# Designing a nanobody against a Streptomyces PadR family regulator

The target is a PadR family transcriptional regulator from Streptomyces.

Target sequence: MTLATRAVVTALLARPTDEHYGLEIADAAGLPGGTIYPILIRLERLGWLESRWEDIDPQKEGRPPRRYYRFSEAGAQSATAALNKVDTNRQRRSSFRPQEGSA

Starting nanobody, numbered sequentially along the chain: EVQLVESGGGVVQPGGSLRLSCAASGFTISTHYLYWYRQAAGIERELIASIYSEDFSYYVDSVKGRFTISRDNSENTMYLQMNSLRAEDTGLYYCTAARYNSGRGFSSVTEYWGQGTLVTVSS

In silico complex, binder last:
């Protein structure tokens, strides 16, 4: 799992049952907006995310519909397990001894 | 009948501690995603903490290291331990529980809300 993908997953795990559109996710993850869609496509292909088009009348709203993403029911559990493996590996790197666990 | 009932709010001095409780009835919290929100006067409600497994909790930066979310499945209750309280922590605190409804594709979500418990941090 890349650092960028980890940032996206971490941001989405704040509220796994909520839906978000791509630029909102990029902002929450601290990523440039142009980098978000390959990550979201990959996570959706894994079955961790699901997506839908916003159901609006573009004439009435004055804008195109957004694509919304959310964890699938099983996806949040899969993402949490993947993050826990990364955290375990970091804790075993004592030779570099950077202090972890600050608030 | 589904209910979430918050308790434990009150008035406390800066630096003090409070423990909020959120008792659930009509459903089992172990099958739900659990959240705490707060609402200060004149501001929209904001998420402050989440819990979905024994190994994963989320906190916003402003409360990280001071607040701890937890749950007790045998008591069907979740908690928010609040330490080192500050004036900006003053507000109504709401607990919520959310679950996916069964379905195909983009499943809908059912979310239950409590009534809120007031926390006031003042000297």
């Amino acid at each position: 799992m890349t650092l960028a993908t980890r940032a996206v997953v971490t941001a989405l795990l704040a509220r796994p049952t909520d839906e978000h559109y791509g630029l909102e996710i990029a902002d929450a993850a601290g990523l440039p907006g142009g980098t978000i869609y390959p990550i979201l496509i990959r996570l959706e292909r894994l079955g961790w995310l699901e997506s839908r088009w916003e159901d609006i009348d573009p004439q009435k709203e004055g804008r195109p519909p957004r694509r919304y993403y959310r964890f699938s029911e099983a996806g949040a559990q899969s993402a949490t397990a993947a993050l826990n493996k990364v955290d375990t590996n970091r804790q075993r790197r004592s030779s570099f001894r950077p202090q972890e666990g600050s608030a | 009948e589904v209910q979430l009932v918050e308790s434990g709010g009150g008035v406390v001095q800066p630096g003090g501690s409070l423990r909020l409780s959120c008792a659930a009835s009509g459903f089992t919290i172990s099958t739900h995603y659990l959240y705490w929100y707060r609402q200060a006067a004149g501001i929209e409600r904001e998420l402050i903490a989440s819990i979905y497994s024994e190994d994963f909790s989320y906190y916003v930066d402003s409360v990280k290291g001071r607040f701890t979310i937890s749950r007790d499945n045998s008591e069907n209750t979740m908690y928010l331990q609040m330490n080192s309280l500050r004036a900006e922590d003053t507000g109504l605190y709401y607990c919520t529980a959310a679950r996916y409804n069964s379905g195909r594709g983009f499943s809908s979500v059912t979310e239950y809300w409590g009534q809120g418990t007031l926390v006031t941090v003042s000297s």

All structures and binding outcomes here are computed predictions, not laboratory measurements.

## Mutant 1: G105N

What happens when Gly105, in the binder's CDR3 loop, gains a small polar side chain?

Result: The change is predicted to be harmless. Asn105 only grazes target Glu50, as glycine does, and the starting design remains the current lead.

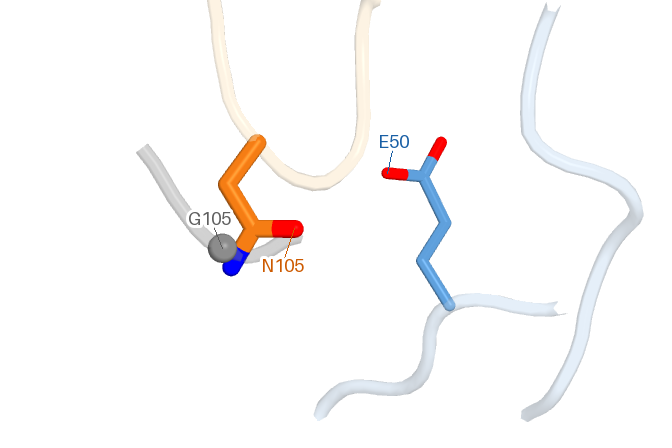
G105N beside target Glu50, with the old residue in gray, the new in orange and the target in blue. Dashes in these pictures mark polar contacts in a single prediction; a bond that most other predictions lack is treated as absent in the text.

## Mutant 2: Y33W/F106D

How does a larger ring in CDR1 combine with an acid in place of a CDR3 ring?

Result: The modelled interface holds about level, and neither change is kept. Trp33 retains the tyrosine's packing against target Pro16 and Thr17 and adds Ala76. Phe106 lies across target Glu19, Glu50, Ser51, Arg52 and Arg70, whereas Asp106 merely brushes Glu50 in a shifted pose. A gain may be offsetting a loss.

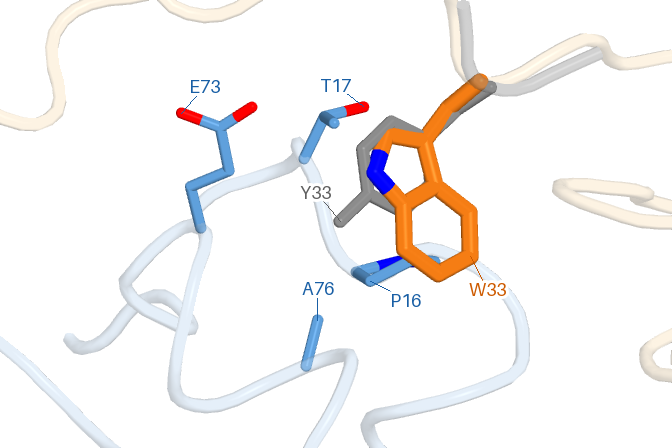
Y33W with target Pro16, Thr17, Glu73 and Ala76.

## Mutant 3: E54N

Does it matter if Glu54 in CDR2 becomes a shorter, neutral amide?

Result: The modelled interface improves. Glu54 has no stable partner, but Asn54 hydrogen-bonds to Thr80 on a target helix, so the compact amide probably suits this polar spot better. This mutant becomes the current lead.

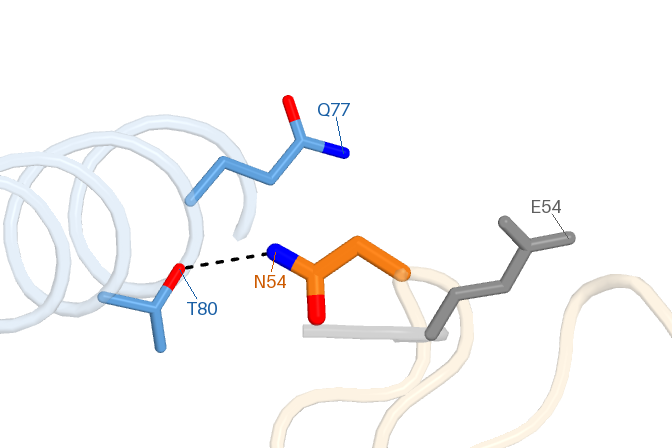
E54N near target Gln77 and Thr80, with the old binder laid onto the new pose.

## Mutant 4: F106W

What does a bulkier ring do at CDR3 position 106?

Result: Tryptophan is predicted to be harmful and is not kept. It covers the same target residues as Phe106, but its backbone hydrogen bond to target Glu50 disappears, and binder Tyr100 stops packing against target Phe71. The extra bulk may nudge the loop out of place.

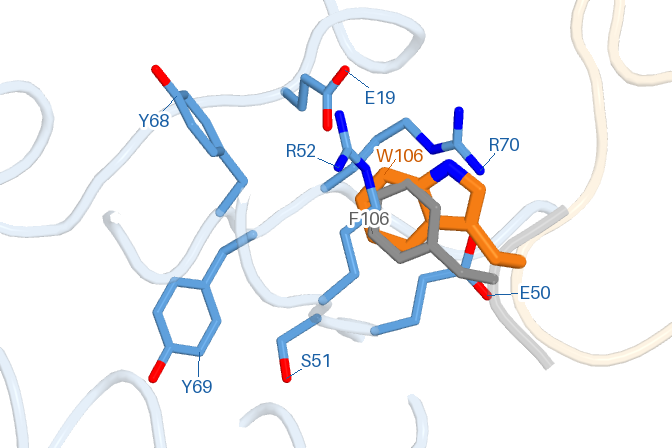
F106W among target Glu19, Glu50, Ser51, Arg52 and Arg70.

## Mutant 5: Y100K/S107T

What if CDR3 takes a lysine at 100 and a threonine at 107?

Result: The modelled interface deteriorates sharply, leaving no reliable pose. In the current lead, which stands, Tyr100 hydrogen-bonds to the target backbone at Pro16 and Phe71, while the Ser107 backbone bonds to target Glu50 and Arg70. Either losing the ring or adding a branch could disturb that arrangement.

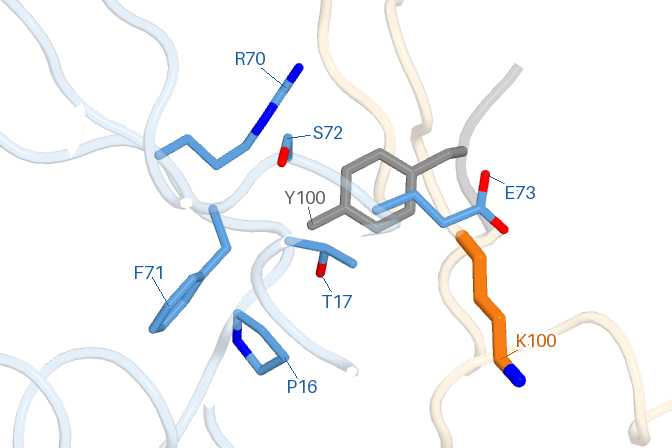
Y100K laid onto the earlier pose, near target Pro16, Thr17, Phe71 and Glu73.

## Mutant 6: F106Y/V109I

How does CDR3 respond to an added hydroxyl at 106 and an extra carbon at 109?

Result: The pair is predicted to be helpful and is carried forward. Tyr106 still rests on the target's strands and now hydrogen-bonds to target Glu19. Ile109 keeps valine's contact with target Thr17 and also reaches Arg70, while binder Ser107 gains a hydrogen bond to target Glu50. Both additions plausibly refine the fit, though their contributions cannot be separated.

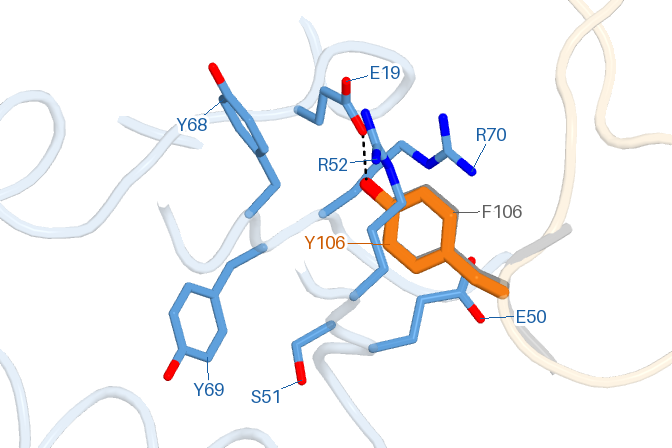
F106Y with target Glu19, Glu50, Ser51, Arg52 and Arg70.

## Mutant 7: A98N/Y106E

What follows from placing an amide at 98 and an acid at 106 in CDR3?

Result: This combination is predicted to be very harmful and is dropped. No dependable pose emerges. Asparagine might crowd target Thr17, where Ala98 sits, while glutamate would replace the Tyr106 ring with a negative charge near target Glu19 and Glu50.

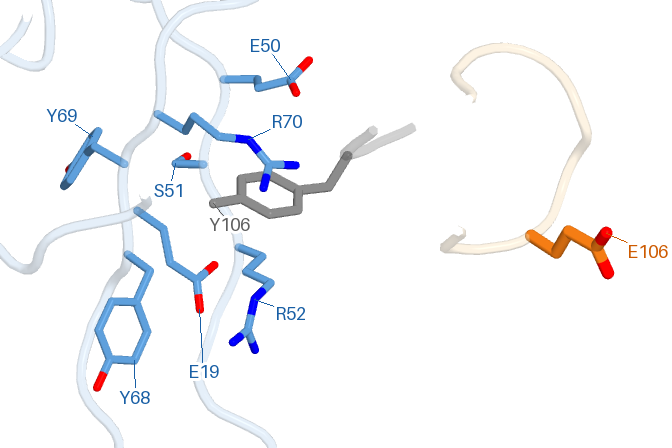
Y106E laid onto the earlier pose, near target Glu19, Glu50, Arg52 and Arg70.

## Mutant 8: N54Y/S107G

Suppose CDR2 gains a ring at 54 while CDR3 loses its side chain at 107: what then?

Result: The modelled interface deteriorates, so the current lead stays. Tyr54 loses asparagine's hydrogen bond to target Thr80 and finds no lasting replacement. Gly107 keeps the backbone bond to target Arg70 but gives up serine's bonds to Glu50. Either loss could be responsible.

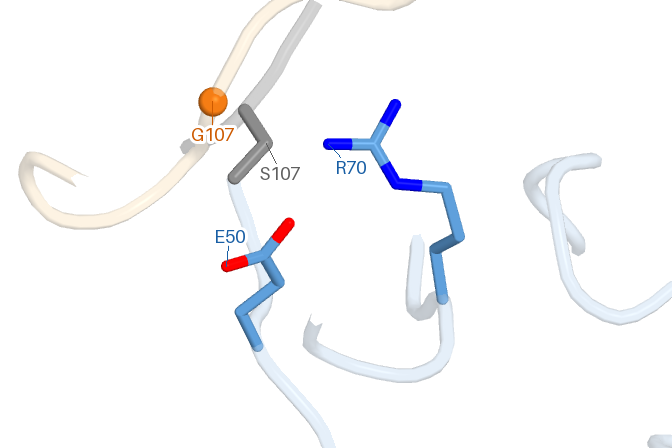
S107G beside target Glu50 and Arg70.

## Mutant 9: Y58R/Y106T

How does the binder fare with arginine at 58 in CDR2 and threonine at 106 in CDR3?

Result: The changes are predicted to be severely harmful, and neither is kept. They remove the ring lying against target Ala14 and the ring spanning the target's strands. That lost packing is a plausible cause, but the new pose is too uncertain to interpret.

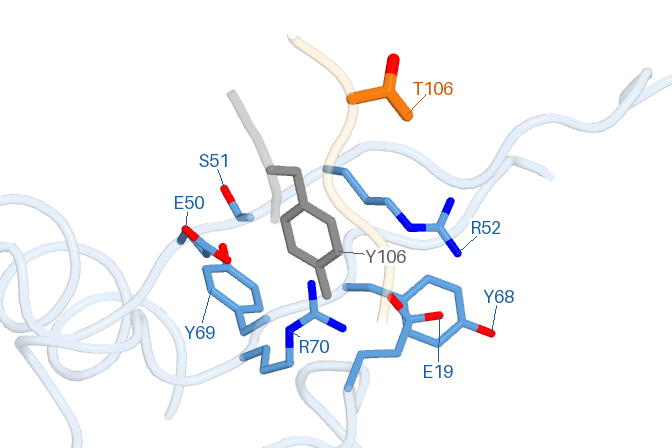
Y106T laid onto the earlier pose, with target Glu19, Glu50, Arg52 and Arg70.

## Mutant 10: Y35Q/Y106N

What if amides replace tyrosines in CDR1 and CDR3?

Result: The modelled interface deteriorates greatly, and the binder cannot be placed reliably. In the current lead, which is retained, Tyr35 packs against target Arg15 and Pro16 and hydrogen-bonds to Thr17, while Tyr106 bonds to target Glu19. Amides can form hydrogen bonds too, but probably cannot replace the rings' broad surfaces.

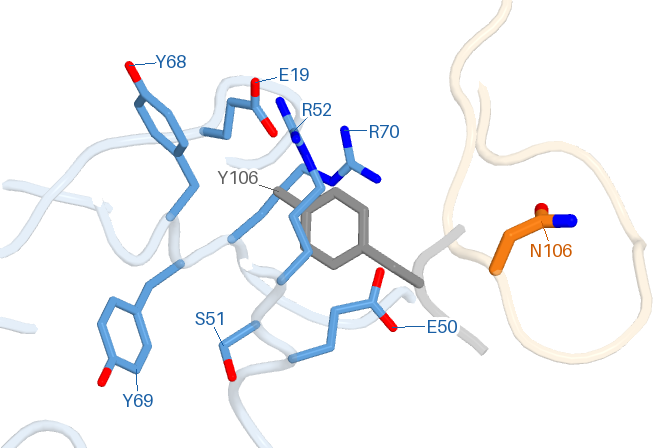
Y106N laid onto the earlier pose, beside target Glu19, Glu50, Arg52 and Arg70.

## Mutant 11: Y58L

Can leucine stand in for Tyr58 in CDR2?

Result: The change is predicted to be very harmful and is discarded. Leu58 touches target Leu13 instead of Ala14, and the binder shifts. Its Tyr33 leaves target Pro16 and Thr17, and its Ser50 loses a hydrogen bond to the target's Ala14 backbone. The ring at 58 seems to help position neighboring parts of the binder.

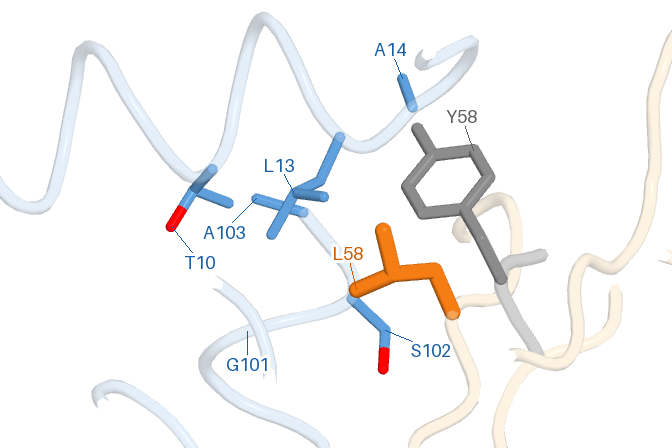
Y58L near target Thr10, Leu13 and Ala14.

## Mutant 12: Y58F

Can phenylalanine stand in for the same tyrosine?

Result: This change is predicted to be harmless, though it does not displace the current lead. Phe58 keeps the packing against target Ala14, and binder Asn54 gains a hydrogen bond to target Gln77. Taken with the leucine mutant, this suggests that the flat ring matters more than its hydroxyl.

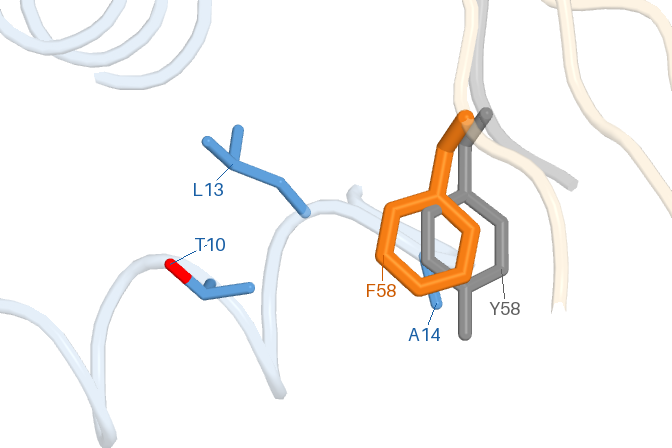
Y58F near target Thr10, Leu13 and Ala14.

## Mutant 13: Y33S/S53T

What comes of shrinking CDR1 position 33 while adding a methyl group at CDR2 position 53?

Result: The modelled interface improves, giving a new current lead. Ser33 gives up tyrosine's packing against target Pro16, Thr17 and Ala76, while Thr53 keeps serine's hydrogen bond to target Gln77.

The pose shifts, and binder Tyr35 trades its hydrogen bond to target Thr17 for packing. Binder Leu47 moves from target Arg15 to Pro16, binder Tyr52 gains packing against target Gln77, and binder Ser50 loses its bond to target Ala14. This reseating may explain the gain, which the contacts at the changed positions do not.

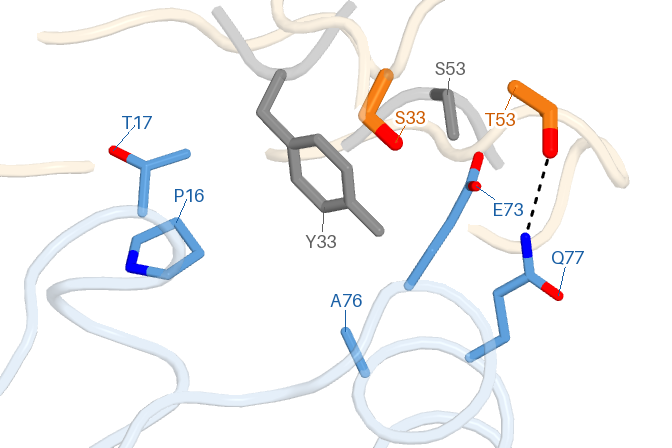
Y33S/S53T with target Pro16, Thr17, Glu73, Ala76 and Gln77.

## Mutant 14: D55G/S102R

Does removing an acid from CDR2 and adding a base to CDR3 make a difference?

Result: The modelled interface is essentially unchanged in quality, and the current lead stays. Neither position has a lasting target contact before or after, which probably explains the tolerance.

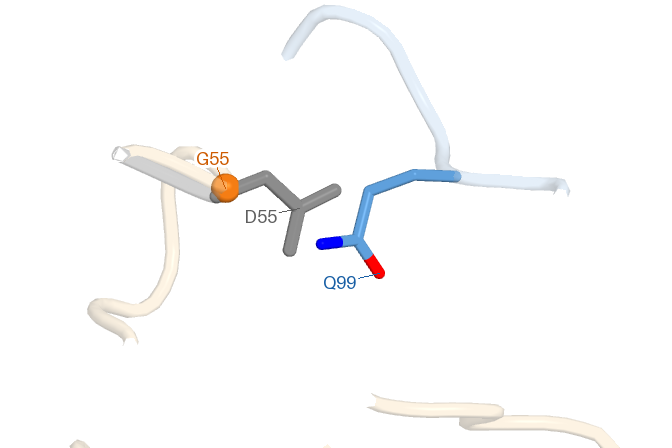
D55G with target Gln99, the old binder laid onto the new pose.

## Mutant 15: Y52I/T53I

How do adjacent isoleucines fare in CDR2?

Result: They are predicted to be strongly harmful and are not adopted. Tyr52 lies along target Ala76, Gln77 and Thr80 and hydrogen-bonds to Thr80, while Thr53 bonds to Gln77. The isoleucines still touch this helix but lose those bonds and the Ala76 contact. Despite new contacts elsewhere, such as binder Phe56 with target Thr80, nonpolar packing appears insufficient here.

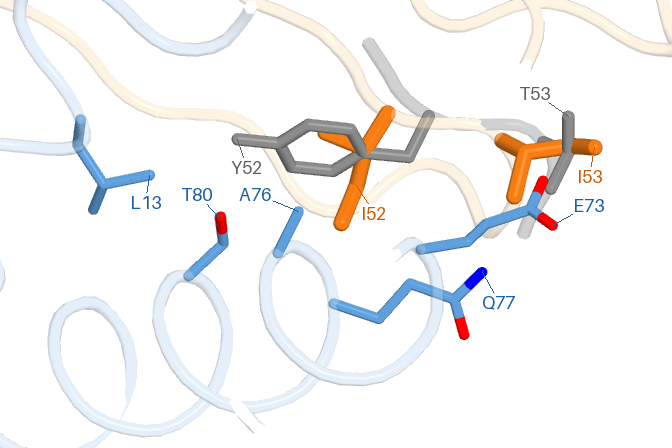
Y52I/T53I with target Ala76, Gln77 and Thr80.

## Mutant 16: Y52I/E111Y

What if isoleucine at 52 is paired instead with tyrosine at CDR3 position 111?

Result: The modelled interface deteriorates markedly, and both changes are dropped. Tyr111 preserves glutamate's contacts with target Thr17 and adds a bond to its backbone. Ile52, however, touches only target Ala76, and binder Thr53 and Asn54 respectively lose their hydrogen bond and packing with target Gln77. Y52I is the shared suspect in this mutant and the previous one, although neither isolates it.

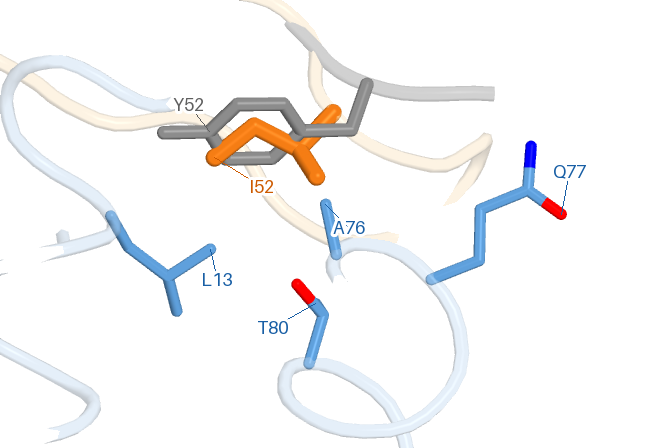
Y52I near target Leu13, Ala76, Gln77 and Thr80, with the old binder laid onto the new pose.

## Mutant 17: Y100L/I109Q

What happens with leucine at 100 and glutamine at 109 in CDR3?

Result: The pair is predicted to be highly harmful and is set aside. Leu100 touches target Glu73 as tyrosine does, but Gln109 loses target Thr17, keeping only Arg70. Binder Ser107 also loses its bonds to target Glu50. New bonds from binder Ser33 to target Glu73 and from binder Asn101 to target Glu50 apparently do not compensate.

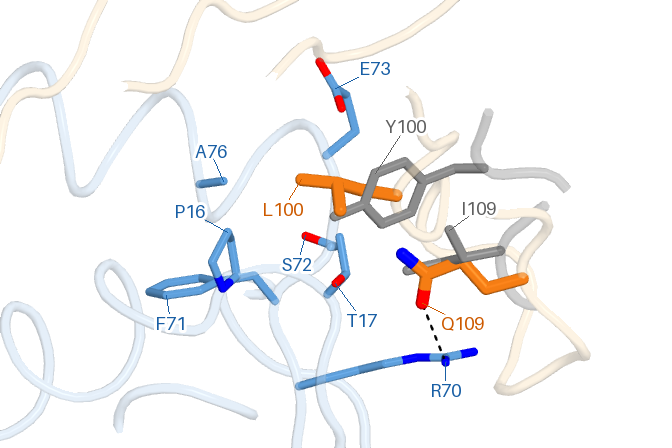
Y100L/I109Q with target Thr17, Arg70, Ser72 and Glu73.

## Mutant 18: T53S/N54E

How does restoring the starting residues at CDR2 positions 53 and 54 play out?

Result: The reversal is predicted to be harmful, so Thr53 and Asn54 stay. Ser53 still hydrogen-bonds to target Gln77, but Glu54 loses asparagine's packing there, and binder Tyr52 loses its bond to target Thr80. This fits the earlier preference for asparagine, though serine may contribute.

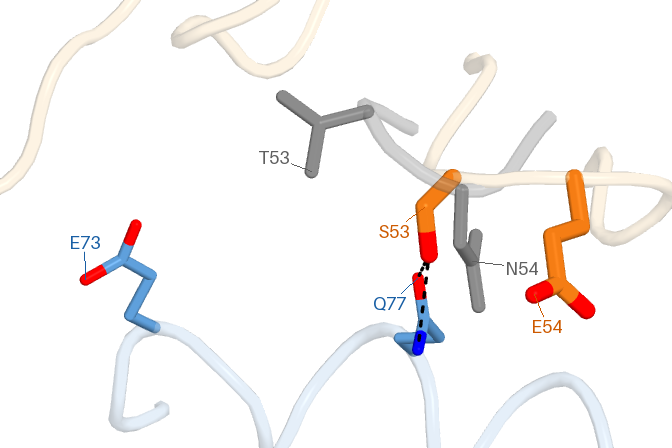
T53S/N54E beside target Glu73 and Gln77.

## Mutant 19: D55G/F56I

What do glycine at 55 and isoleucine at 56 do for CDR2?

Result: The modelled interface improves, and both changes are kept. Position 55 still has no steady partner, while Ile56 rests against target Thr80 instead of phenylalanine's partner, Ala81. The branched side chain may fit the helix better, or glycine may ease the loop's turn. D55G makes little difference alongside S102R, which hints at a role for F56I without isolating it.

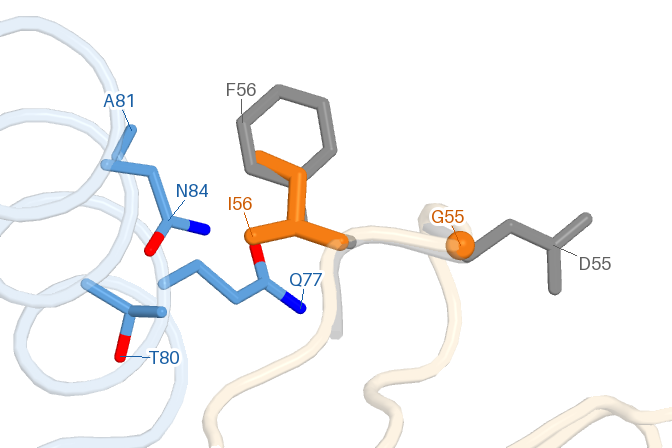
D55G/F56I with target Gln77, Thr80, Ala81 and Asn84.

## The final design: Y33S/S53T/E54N/D55G/F56I/F106Y/V109I

Mutant 19 is the best design overall, with a confidently modelled interface that is predicted to be far better than the starting one.

Final sequence: EVQLVESGGGVVQPGGSLRLSCAASGFTISTHSLYWYRQAAGIERELIASIYTNGISYYVDSVKGRFTISRDNSENTMYLQMNSLRAEDTGLYYCTAARYNSGRGYSSITEYWGQGTLVTVSS

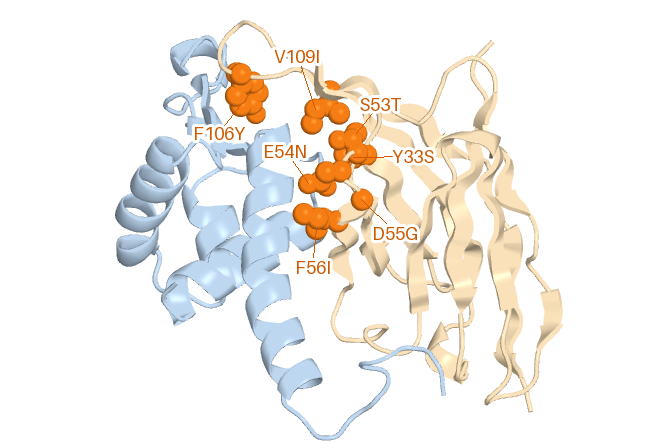
The final complex, with the target in pale blue, the binder in pale orange and side chains that differ from the start as orange spheres.

## What this target wants from a binder

Along the target helix bearing Gln77 and Thr80, the predictions favor packing combined with neutral hydrogen-bonding groups. Binder Tyr52, Thr53, Asn54 and Ile56 supply that mixture. Nearby, binder position 58 favors an aromatic ring, with tyrosine and phenylalanine faring alike. The final model also has a hydrogen bond from the binder's Ser57 backbone to target Asn84 and a salt bridge from binder Lys64 to target Asp87, although no mutant changes these positions.

On the target's strands, the favored arrangement is binder Tyr106 lying across the surface and bonding to target Glu19, Ser107 bonding to target Glu50 and Arg70, and hydrophobic Ile109 bridging target Thr17 and Arg70. Binder Tyr35, Leu47 and Glu111 hold the target loop at Pro16 and Thr17, while binder Tyr100 covers target Ser72 and Glu73. Binder position 33 can do without a ring, at least alongside Thr53.

The predictions argue against glutamate at binder position 54, leucine at 58 and tryptophan at 106. Less directly, because the changes come in pairs, they disfavor removing the rings at 35, 52 and 100 or replacing Ser107. Nonaromatic residues at 106 also usually accompany large predicted losses, with Y33W/F106D, in its shifted pose, the exception.